# Fitting a minibinder to a bacterial endonuclease 4

A surface made largely of loops poses a mixed chemical problem. On this probable bacterial endonuclease 4, aromatic and aliphatic side chains lie among backbone polar groups, lysines and an arginine. A binder has to cover the oily patches while replacing the water it strips from the polar ones.

Target sequence: MIIIGSHVSFGKDQLLTSVKEAISYNSDTFMFYTGAPQNTIRKDIDLEKTKQAQKLMLENNIDINKVICHAPYIVNPASNDPVKQEFAISFLKEELRRCNLMGIKQMVLHPGSAVSETREEGLNNIVKVLNAVLDNDYDVKILLETMAGKGNECGINLEEINYLLKNVVDATKLGVCLDTCHLNDSGVAISDFDTYLDDFDKLIGLSKIGCVHVNDSKNPINSHKDRHENIGLGTIGFDNLIKVIYSKRLENIPFILETPYVCKEDNEKEKIYPPYKFEISMIRNKAFNSSLLEDIRNYYK

Starting minibinder, 78 residues: MKFKFTYSELLEFVREYFKGTYKDKDDYDIKWDFFRAYNDLLEENLTEKEFDRFVFDVEDIMKEVEDEAEEKEKRRRR

Backbone model:
């Protein structure tokens, strides 16, 4: 039995908003930000709303231990700018504290970009930030996400991820989040995903995988572009993504959709309809729905 | 003096900002500079819910600007 969900809003009612949205998609799990990814304002965690959300998760068979927080995109742990490093340390410490208060066990983090520095310098900056952030008593792991390699992004291959895992002092608090679009765009053949998992297991160990982001890609393999597409409508394709989701080697791992919202019509730019109810249904059925976009549009119209 | 901008006007401002910056800086630095410079303006003109949505729209705009520029460049070189 798979564990599938999507990213969802946090909003005014915080985790309670998130849970209600996840239920509306018939999700087994979800991923959220404690506020907008680039917003510098975070409200205090409302413990009463958190308690209500936890109760609602239990009532709807959502295992809170599989629920994922995502760190904000503005955070660059790889930066050599002291202001940006201090921000990364301070903000991530507070995010881990917020996760702990909510009972959330895992937070996904983009490793960052070395910007104009060498990749080695970027990786060492990430190690420095993580050592400062993970010096705590919280039962919360940081999951380093595999990246597409746009610009000077770090974490673009197994060697870089393994470097971070081996050089952080408390690696028991680190894991990995795979992203199928990022892997495709960084040069991994998703059609031969077992080979990637063999290499991952040999170098890192499959037990380090705490989450998989499931996204199709708008771009061919090795594009380094990071453009998500709806399941089955991109270059990776439905059959290849189903093999990833239903892999016995990833059993009990949460899968999170981050696919784009759907436009009202094909020639419009405004993305307004969330696809997740229909993508989750299609994934559970293991049969591609060639009417996916039409079904989404008809439901929300 | 207070200025009031619509959601659509703010998105158009973002688009013009990124058109002027995307070639010269890393994506992390562009987002950092933008939000540090304009966070107060955004908070004054957007509800909390609109601000959350706006941040995702900013990501989409950055990608659109970059893709449009690359496509235009490819046509010139053919």
């Amino acid at each position: 039995m798979i564990i599938i969900g999507s990213h969802v809003s946090f909003g005014k009612d915080q985790l309670l908003t998130s849970v209600k949205e996840a239920i509306s998609y018939n999700s087994d799990t979800f991923m959220f930000y404690t506020g907008a990814p680039q917003n510098t304002i975070r409200k205090d965690i409302d413990l009463e709303k958190t308690k209500q959300a936890q109760k609602l998760m239990l009532e709807n068979n959502i295992d809170i231990n599989k629920v994922i927080c995502h760190a904000p995109y503005i955070v660059n742990p790889a930066s050599n700018d002291p202001v940006k490093q201090e921000f990364a340390i301070s903000f991530l410490k507070e995010e881990l504290r917020r996760c702990n208060l909510m009972g959330i066990k895992q937070m996904v983090l983009h490793p960052g970009s070395a910007v104009s520095e060498t990749r080695e310098e970027g990786l060492n900056n990430i190690v420095k930030v993580l050592n400062a952030v993970l010096d705590n008593d919280y039962d919360v792991k940081i999951l380093l996400e595999t990246m597409a390699g746009k610009g000077n992004e770090c974490g673009i291959n197994l060697e870089e991820i393994n470097y971070l895992l081996k050089n952080v002092v408390d690696a028991t608090k680190l894991g990995v989040c795979l992203d199928t679009c990022h892997l495709n765009d960084s040069g991994v053949a998703i059609s031969d995903f077992d080979t990637y998992l063999d290499d991952f297991d040999k170098l890192i160990g499959l037990s380090k995988i705490g989450c998989v982001h499931v996204n199709d890609s708008k771009n061919p393999i090795n594009s380094h572009k990071d453009r998500h597409e709806n399941i089955g409508l991109g270059t990776i394709g439905f059959d290849n993504l189903i093999k990833v989701i239903y892999s016995k080697r990833l059993e009990n791992i949460p899968f999170i959709l981050e696919t784009p919202y759907v436009c009202k019509e094909d020639n419009e730019k405004e993305k307004i309809y969330p696809p997740y109810k229909f993508e989750i249904s299609m994934i559970r059925n293991k049969a591609f729905n060639s009417s996916l976009l039409e079904d989404i549009r008809n439901y929300y119209k | 003096m207070k200025f009031k901008f619509t959601y659509s006007e703010l998105l158009e401002f973002v688009r013009e900002y990124f058109k002027g910056t995307y070639k010269d800086k890393d994506d992390y630095d562009i987002k950092w500079d933008f939000f540090r410079a304009y966070n107060d303006l955004l908070e004054e003109n957007l509800t909390e819910k609109e601000f959350d949505r706006f941040v995702f729209d900013v990501e989409d705009i950055m990608k659109e600007v970059e893709d449009e520029a690359e496509e235009k460049e490819k046509r010139r070189r053919r």

Every structure described here, and every gain, loss or tie, was estimated by computation rather than measured. Each step made substitutions in the template, meaning the best design so far, and compared the variant with it. The starting minibinder was the first template.

## Helix 2, its leading loop and the face of helix 3

In step 1, I'd call D26Y/W32Y a heavy loser for predicted binding. The binder's loop residue Asp26 had hydrogen-bonded to target Ser113 and touched Val115, while Trp32 in helix 2 lay against target Ile74, Lys84 and Phe87. The variant could not be placed reliably. A bulkier residue at 26 or a smaller ring at 32 might each have spoiled the fit.

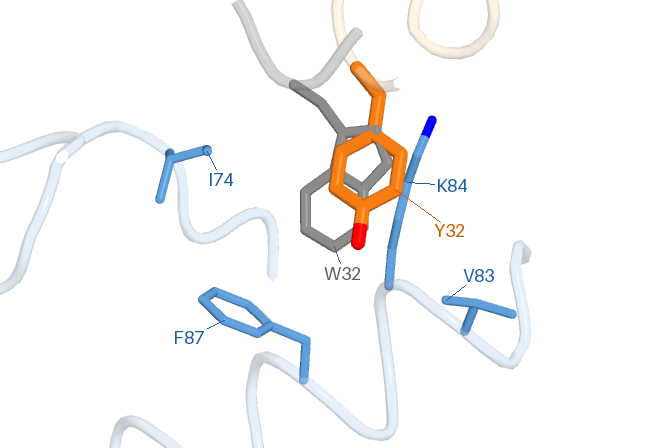
W32Y, laid onto the template's pose near target Ile74, Lys84 and Phe87, with the old side chain gray, the new one orange and target residues blue. The close-ups each come from a single predicted structure, whose polar contacts are dashed; the text follows the consensus of the predictions, so the two can differ.

With K25N, in step 2, modelled binding came out far weaker than for the template. The binder's Lys25 had no lasting contact with the target, yet the variant's placement became uncertain. The contacts did not explain this, though a change in loop shape was one possibility.

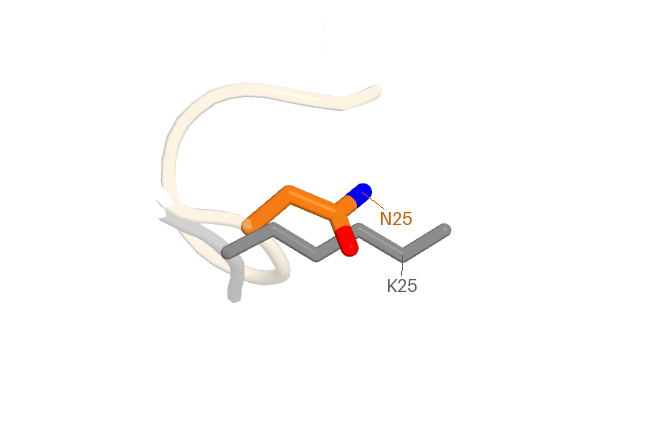
K25N, with no target residue close enough to be drawn.

Step 3 made D27N/F56L, which was predicted to compromise binding. In helix 2, the binder's Asp27 had formed a salt bridge with target Lys150, which the neutral Asn27 only grazed. In helix 3, Leu56 still met target Tyr33, as Phe56 had. The lost charge pair was a plausible cause, but so was the loss of the aromatic ring.

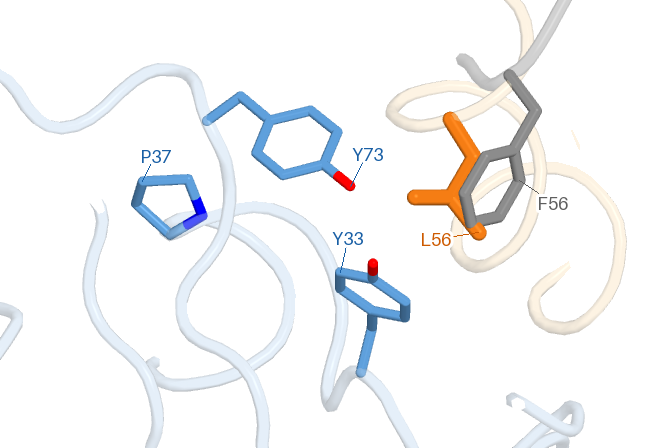
F56L beside target Tyr33, Pro37 and Tyr73.

## The acidic end of helix 3 and the aromatic contacts

The binder carrying E64D, in step 4, roughly matched the template in predicted binding. Neither acid at this helix 3 position held a steady target contact, which probably made the shortening harmless. Elsewhere, the binder's Glu48 came to touch target Gly11, to no evident benefit. The template was kept.

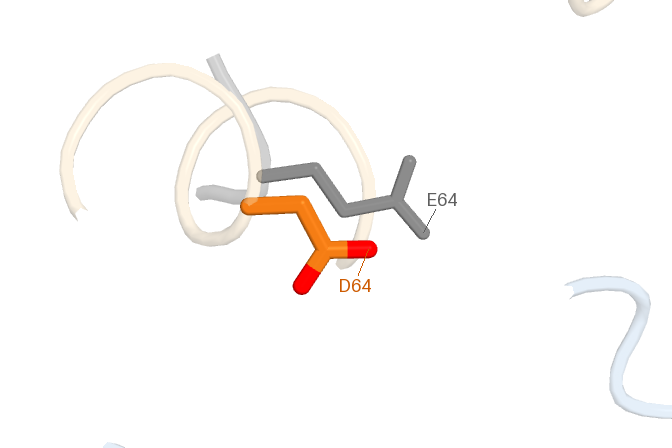
E64D, with no target residue within drawing range.

Step 5 evaluated D27P/E70L, and the computed call was strongly unfavorable. The binder's Asp27 had paired with target Lys150, and Glu70, late in helix 3, with target Lys225. Neither replacement could form a salt bridge, and proline also restricts the backbone. No dependable binding arrangement emerged, and the blame could not be divided.

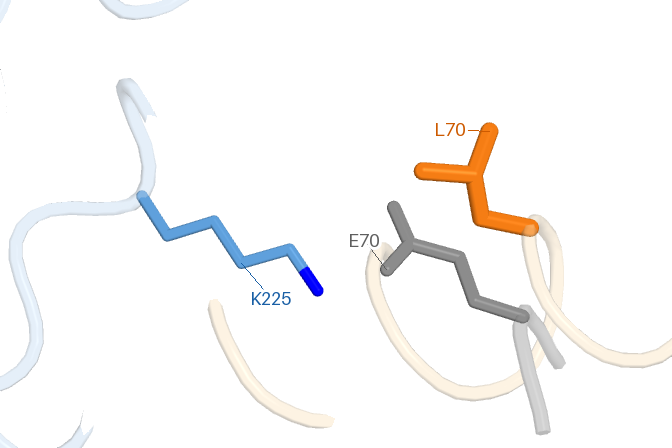
E70L next to target Lys225.

Once the binder carried Y28F/K31D, in step 6, its predicted affinity fell sharply. In helix 2, Tyr28 had nestled against target Val75, Asn76, Gly112 and Ser113, while Lys31 brushed target Tyr73 and Ile74. The modelling no longer settled on a position for the binder. Removing a hydroxyl from partly polar surroundings may have hurt, as may adding an acid to an already acidic stretch of the binder.

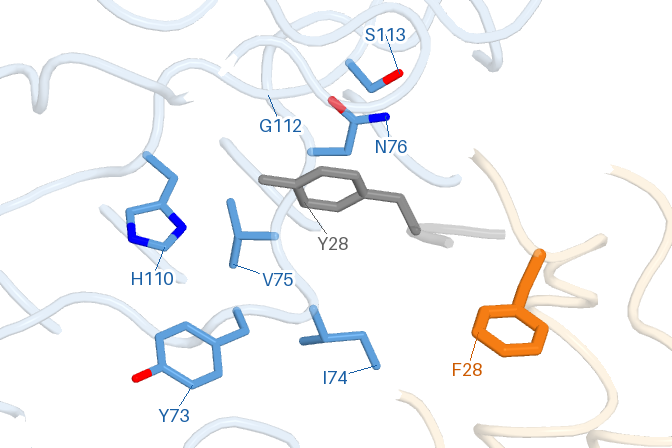
Y28F, laid onto the template's pose among target residues including Val75, Asn76, Gly112 and Ser113.

In step 7, I'd rate D52P/F56D a heavy loser for modelled binding. The binder's Asp52 had only skimmed target Gly11, while Phe56 rested on target Tyr33. The variant had no trustworthy placement. Proline lacks the backbone NH that a helix needs, and aspartate is a poor partner for an aromatic face, so either could have been responsible.

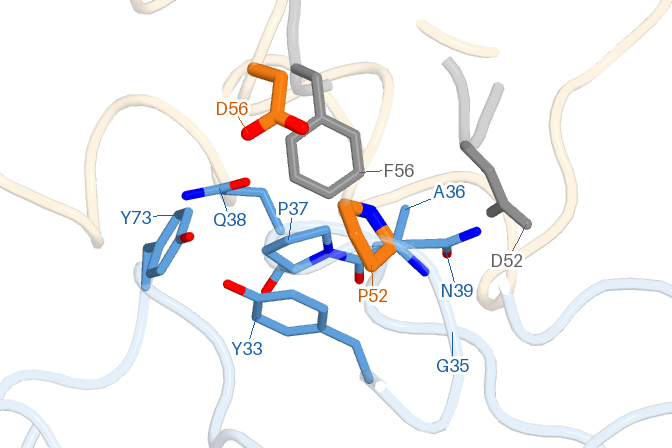
D52P/F56D, laid onto the template's pose near target Tyr33, Pro37 and Tyr73.

With D29K/E59D, in step 8, computed binding came out far weaker. The binder's Asp29 in helix 2 had formed a salt bridge with target Lys84, and Glu59 in helix 3 had leaned on target Tyr73. The predicted complex became unreliable. Setting lysine opposite lysine was a likely penalty, although the shorter acid at 59 may have contributed.

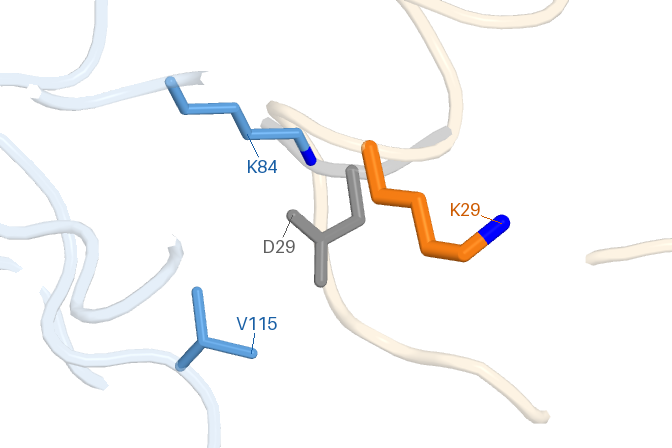
D29K near target Lys84 and Val115.

## Along helix 3 and back to the loop

Step 9 made V55Y/E70D, which left predicted binding essentially untouched. The binder's Val55 had sat against target Pro37, whereas Tyr55 reached target Pro72 and Tyr73 and made a backbone hydrogen bond with the latter. Asp70 kept the salt bridge to target Lys225, but the one from binder Glu48 to target Lys43 disappeared. Gains and losses may have cancelled, and neither substitution was carried forward.

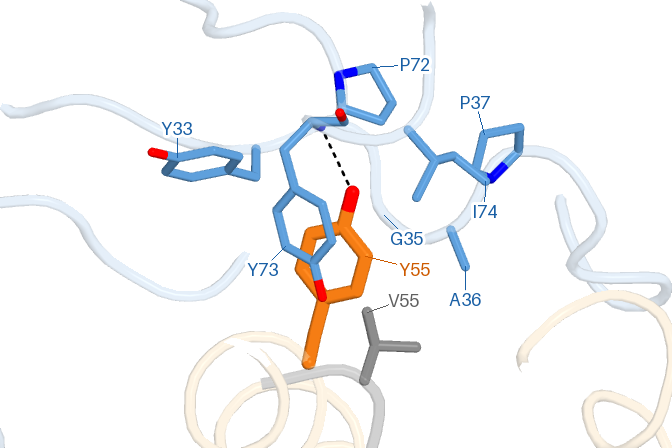
V55Y among target residues including Pro37, Pro72 and Tyr73.

The binder carrying E48D, in step 10, was about level with the template in modelled binding. The shorter acid in helix 3 gave up the salt bridge to target Lys43 and settled against target Gly11 and Lys12. That bridge therefore seemed replaceable, and the template stayed as it was.

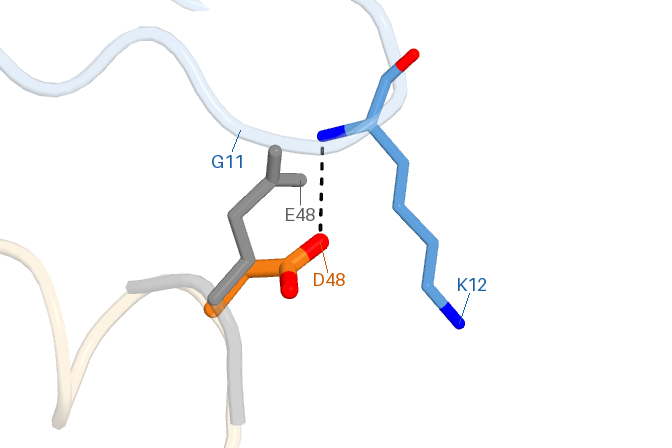
E48D near target Gly11 and Lys12, with the old binder laid onto the new pose.

Step 11 evaluated D52A/E70K, and the prediction was strongly unfavorable. The binder's faint contact from position 52 to target Gly11 and its salt bridge from 70 to target Lys225 both vanished, and it bound in a different arrangement. Repulsion between lysines was a reasonable suspect, consistent with aspartate being tolerated at 70, but D52A could not be excluded.

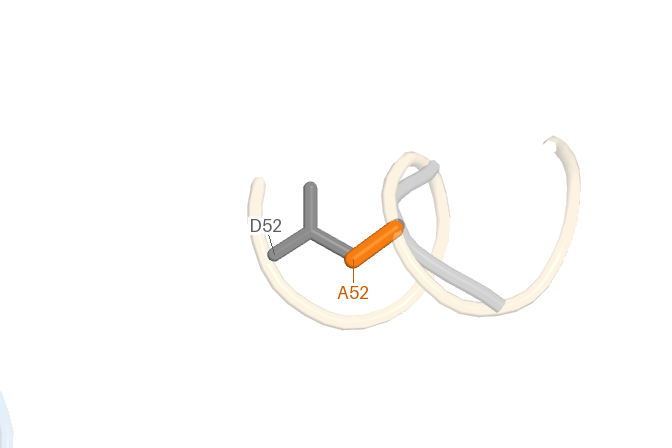
D52A, with the old binder laid onto the new pose and no target residue near enough to draw.

When the binder carried D26E, in step 12, its expected affinity fell. Glu26 still touched target Val115 but lost the hydrogen bond to Ser113. Binder Glu48 and Glu66 also lost salt bridges to target Lys43 and Arg227, respectively. In return, binder Tyr7 met target Glu270 and binder Glu12 paired with target Lys269, evidently too little to compensate. With charge unchanged, side-chain length appeared to matter here.

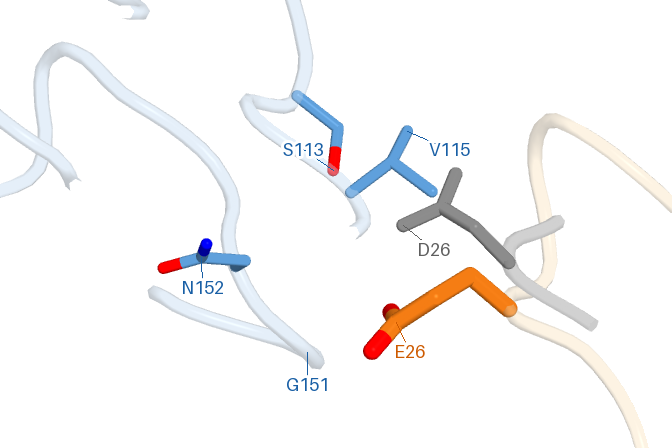
D26E beside target Ser113, Val115, Gly151 and Asn152.

## Where helices 2 and 3 meet the target's early loops

In step 13, I'd call R36M a winner for predicted binding, and it entered the template. The binder's Arg36 in helix 2 had no steady partner, and Met36 made only light contact with target Gln38 and Phe87. Elsewhere, binder Glu48 met target Gly11, binder Asp52 hydrogen-bonded to the backbone of target Phe10, and binder Val55 gained a backbone hydrogen bond with target Tyr73. Replacing an unpaired positive charge with a flexible, nonpolar chain may have let the binder seat better.

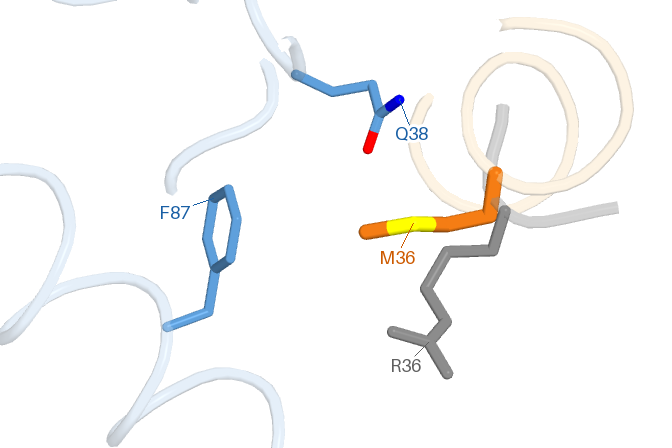
R36M near target Gln38 and Phe87.

With E59K, in step 14, modelled binding came out weaker than for the new template. Lys59 lay against target Tyr73 just as Glu59 had, but a backbone hydrogen bond between binder Lys63 and target Arg227 was lost. The added positive charge may have been unwelcome at so basic a site.

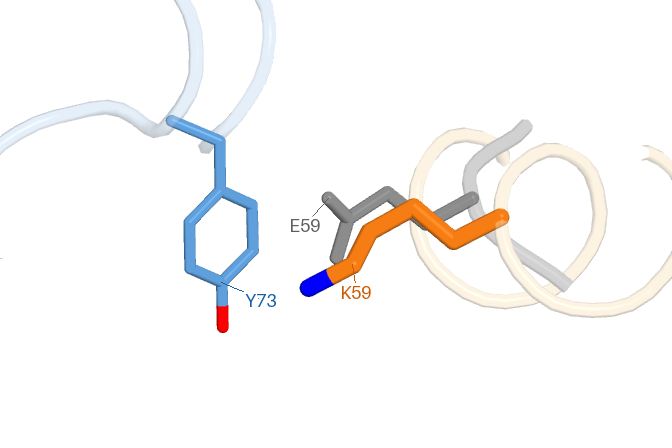
E59K beside target Tyr73.

Step 15 made E43N/D52Q, which was predicted to improve binding, and both joined Met36 in the template. In helix 2, Asn43 preserved Glu43's hydrogen bond to target Asn39 and added contact with target Ile41. Asp52 had bonded to the backbone of target Phe10 and Gly11, whereas Gln52 bonded to that of Val8 and fitted against Ser9, Tyr33, Ala36 and Pro37.

The binder's own Asn39 also gained a hydrogen bond to target Thr40, and its Phe56 reached target Tyr73. Binder Lys31 and Glu48 lost contact with target Tyr73 and Lys12, respectively. Neutral amides can hydrogen-bond while costing less to bury than acids, which may explain the gain, though neither substitution was tested alone.

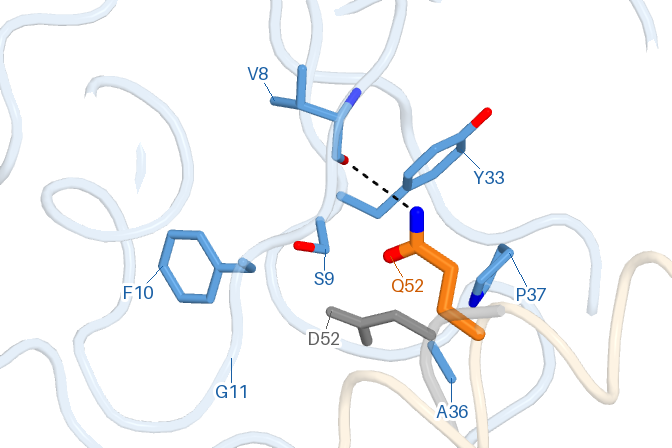
D52Q among target residues including Val8, Ser9, Tyr33, Ala36 and Pro37.

The binder carrying L42I/F56Y, in step 16, fell far short of the template in predicted binding. Position 42 in helix 2 had no steady target contact with either side chain. Tyr56 retained Phe56's contacts with target His7 and Tyr33 but lost Tyr73. Binder Gln52 lost its hold on target Val8 and Ala36, and binder Phe51 left target Asn39, although binder Asn39 gained target Gln38. The extra hydroxyl may have crowded the interface, or the branched isoleucine may have disturbed its helix.

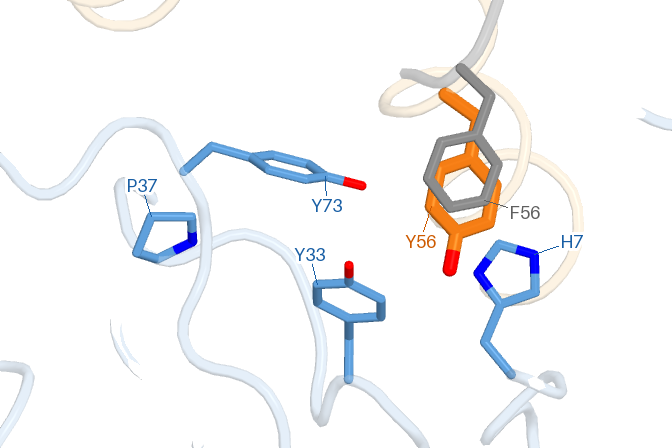
F56Y beside target His7, Tyr33, Pro37 and Tyr73.

## What this target asks of a binder

The best design was the template from step 15, carrying R36M/E43N/D52Q. It had a confidently modelled interface and was predicted to bind far better than the start.

Final sequence: MKFKFTYSELLEFVREYFKGTYKDKDDYDIKWDFFMAYNDLLNENLTEKEFQRFVFDVEDIMKEVEDEAEEKEKRRRR

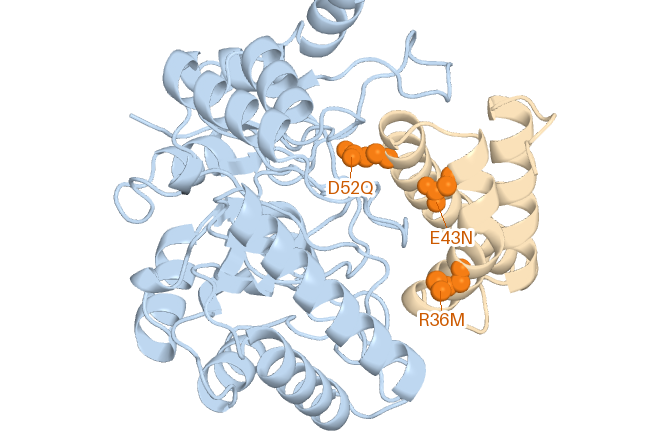
The whole final complex, with the target pale blue, the binder pale orange and the side chains that differ from the start as orange spheres.

The predictions favored an aromatic center, with binder Tyr28 against target Val75 and Asn76, Trp32 against target Ile74 and Phe87, and Phe56 against target His7, Tyr33 and Tyr73. Every variant that altered these rings lost ground, though each also carried a second substitution.

Around that center, the models favored acids facing the target's basic residues: binder Asp27 at Lys150, Asp29 at Lys84, Glu66 and Asp67 at Arg227, and an acid at 70 opposite Lys225. Binder position 26 did best with a short acid that could hydrogen-bond to target Ser113. Near the target's early loops, uncharged binder side chains were preferred, namely methionine at 36 and the amides at 43 and 52 as a pair.

Binder positions 48 and 64 tolerated shorter acids, and 55 accepted tyrosine alongside E70D. The predictions argued against lysine in place of the interface acids, proline within the helices, and assuming that a residue without target contacts, such as binder Lys25, is free to change.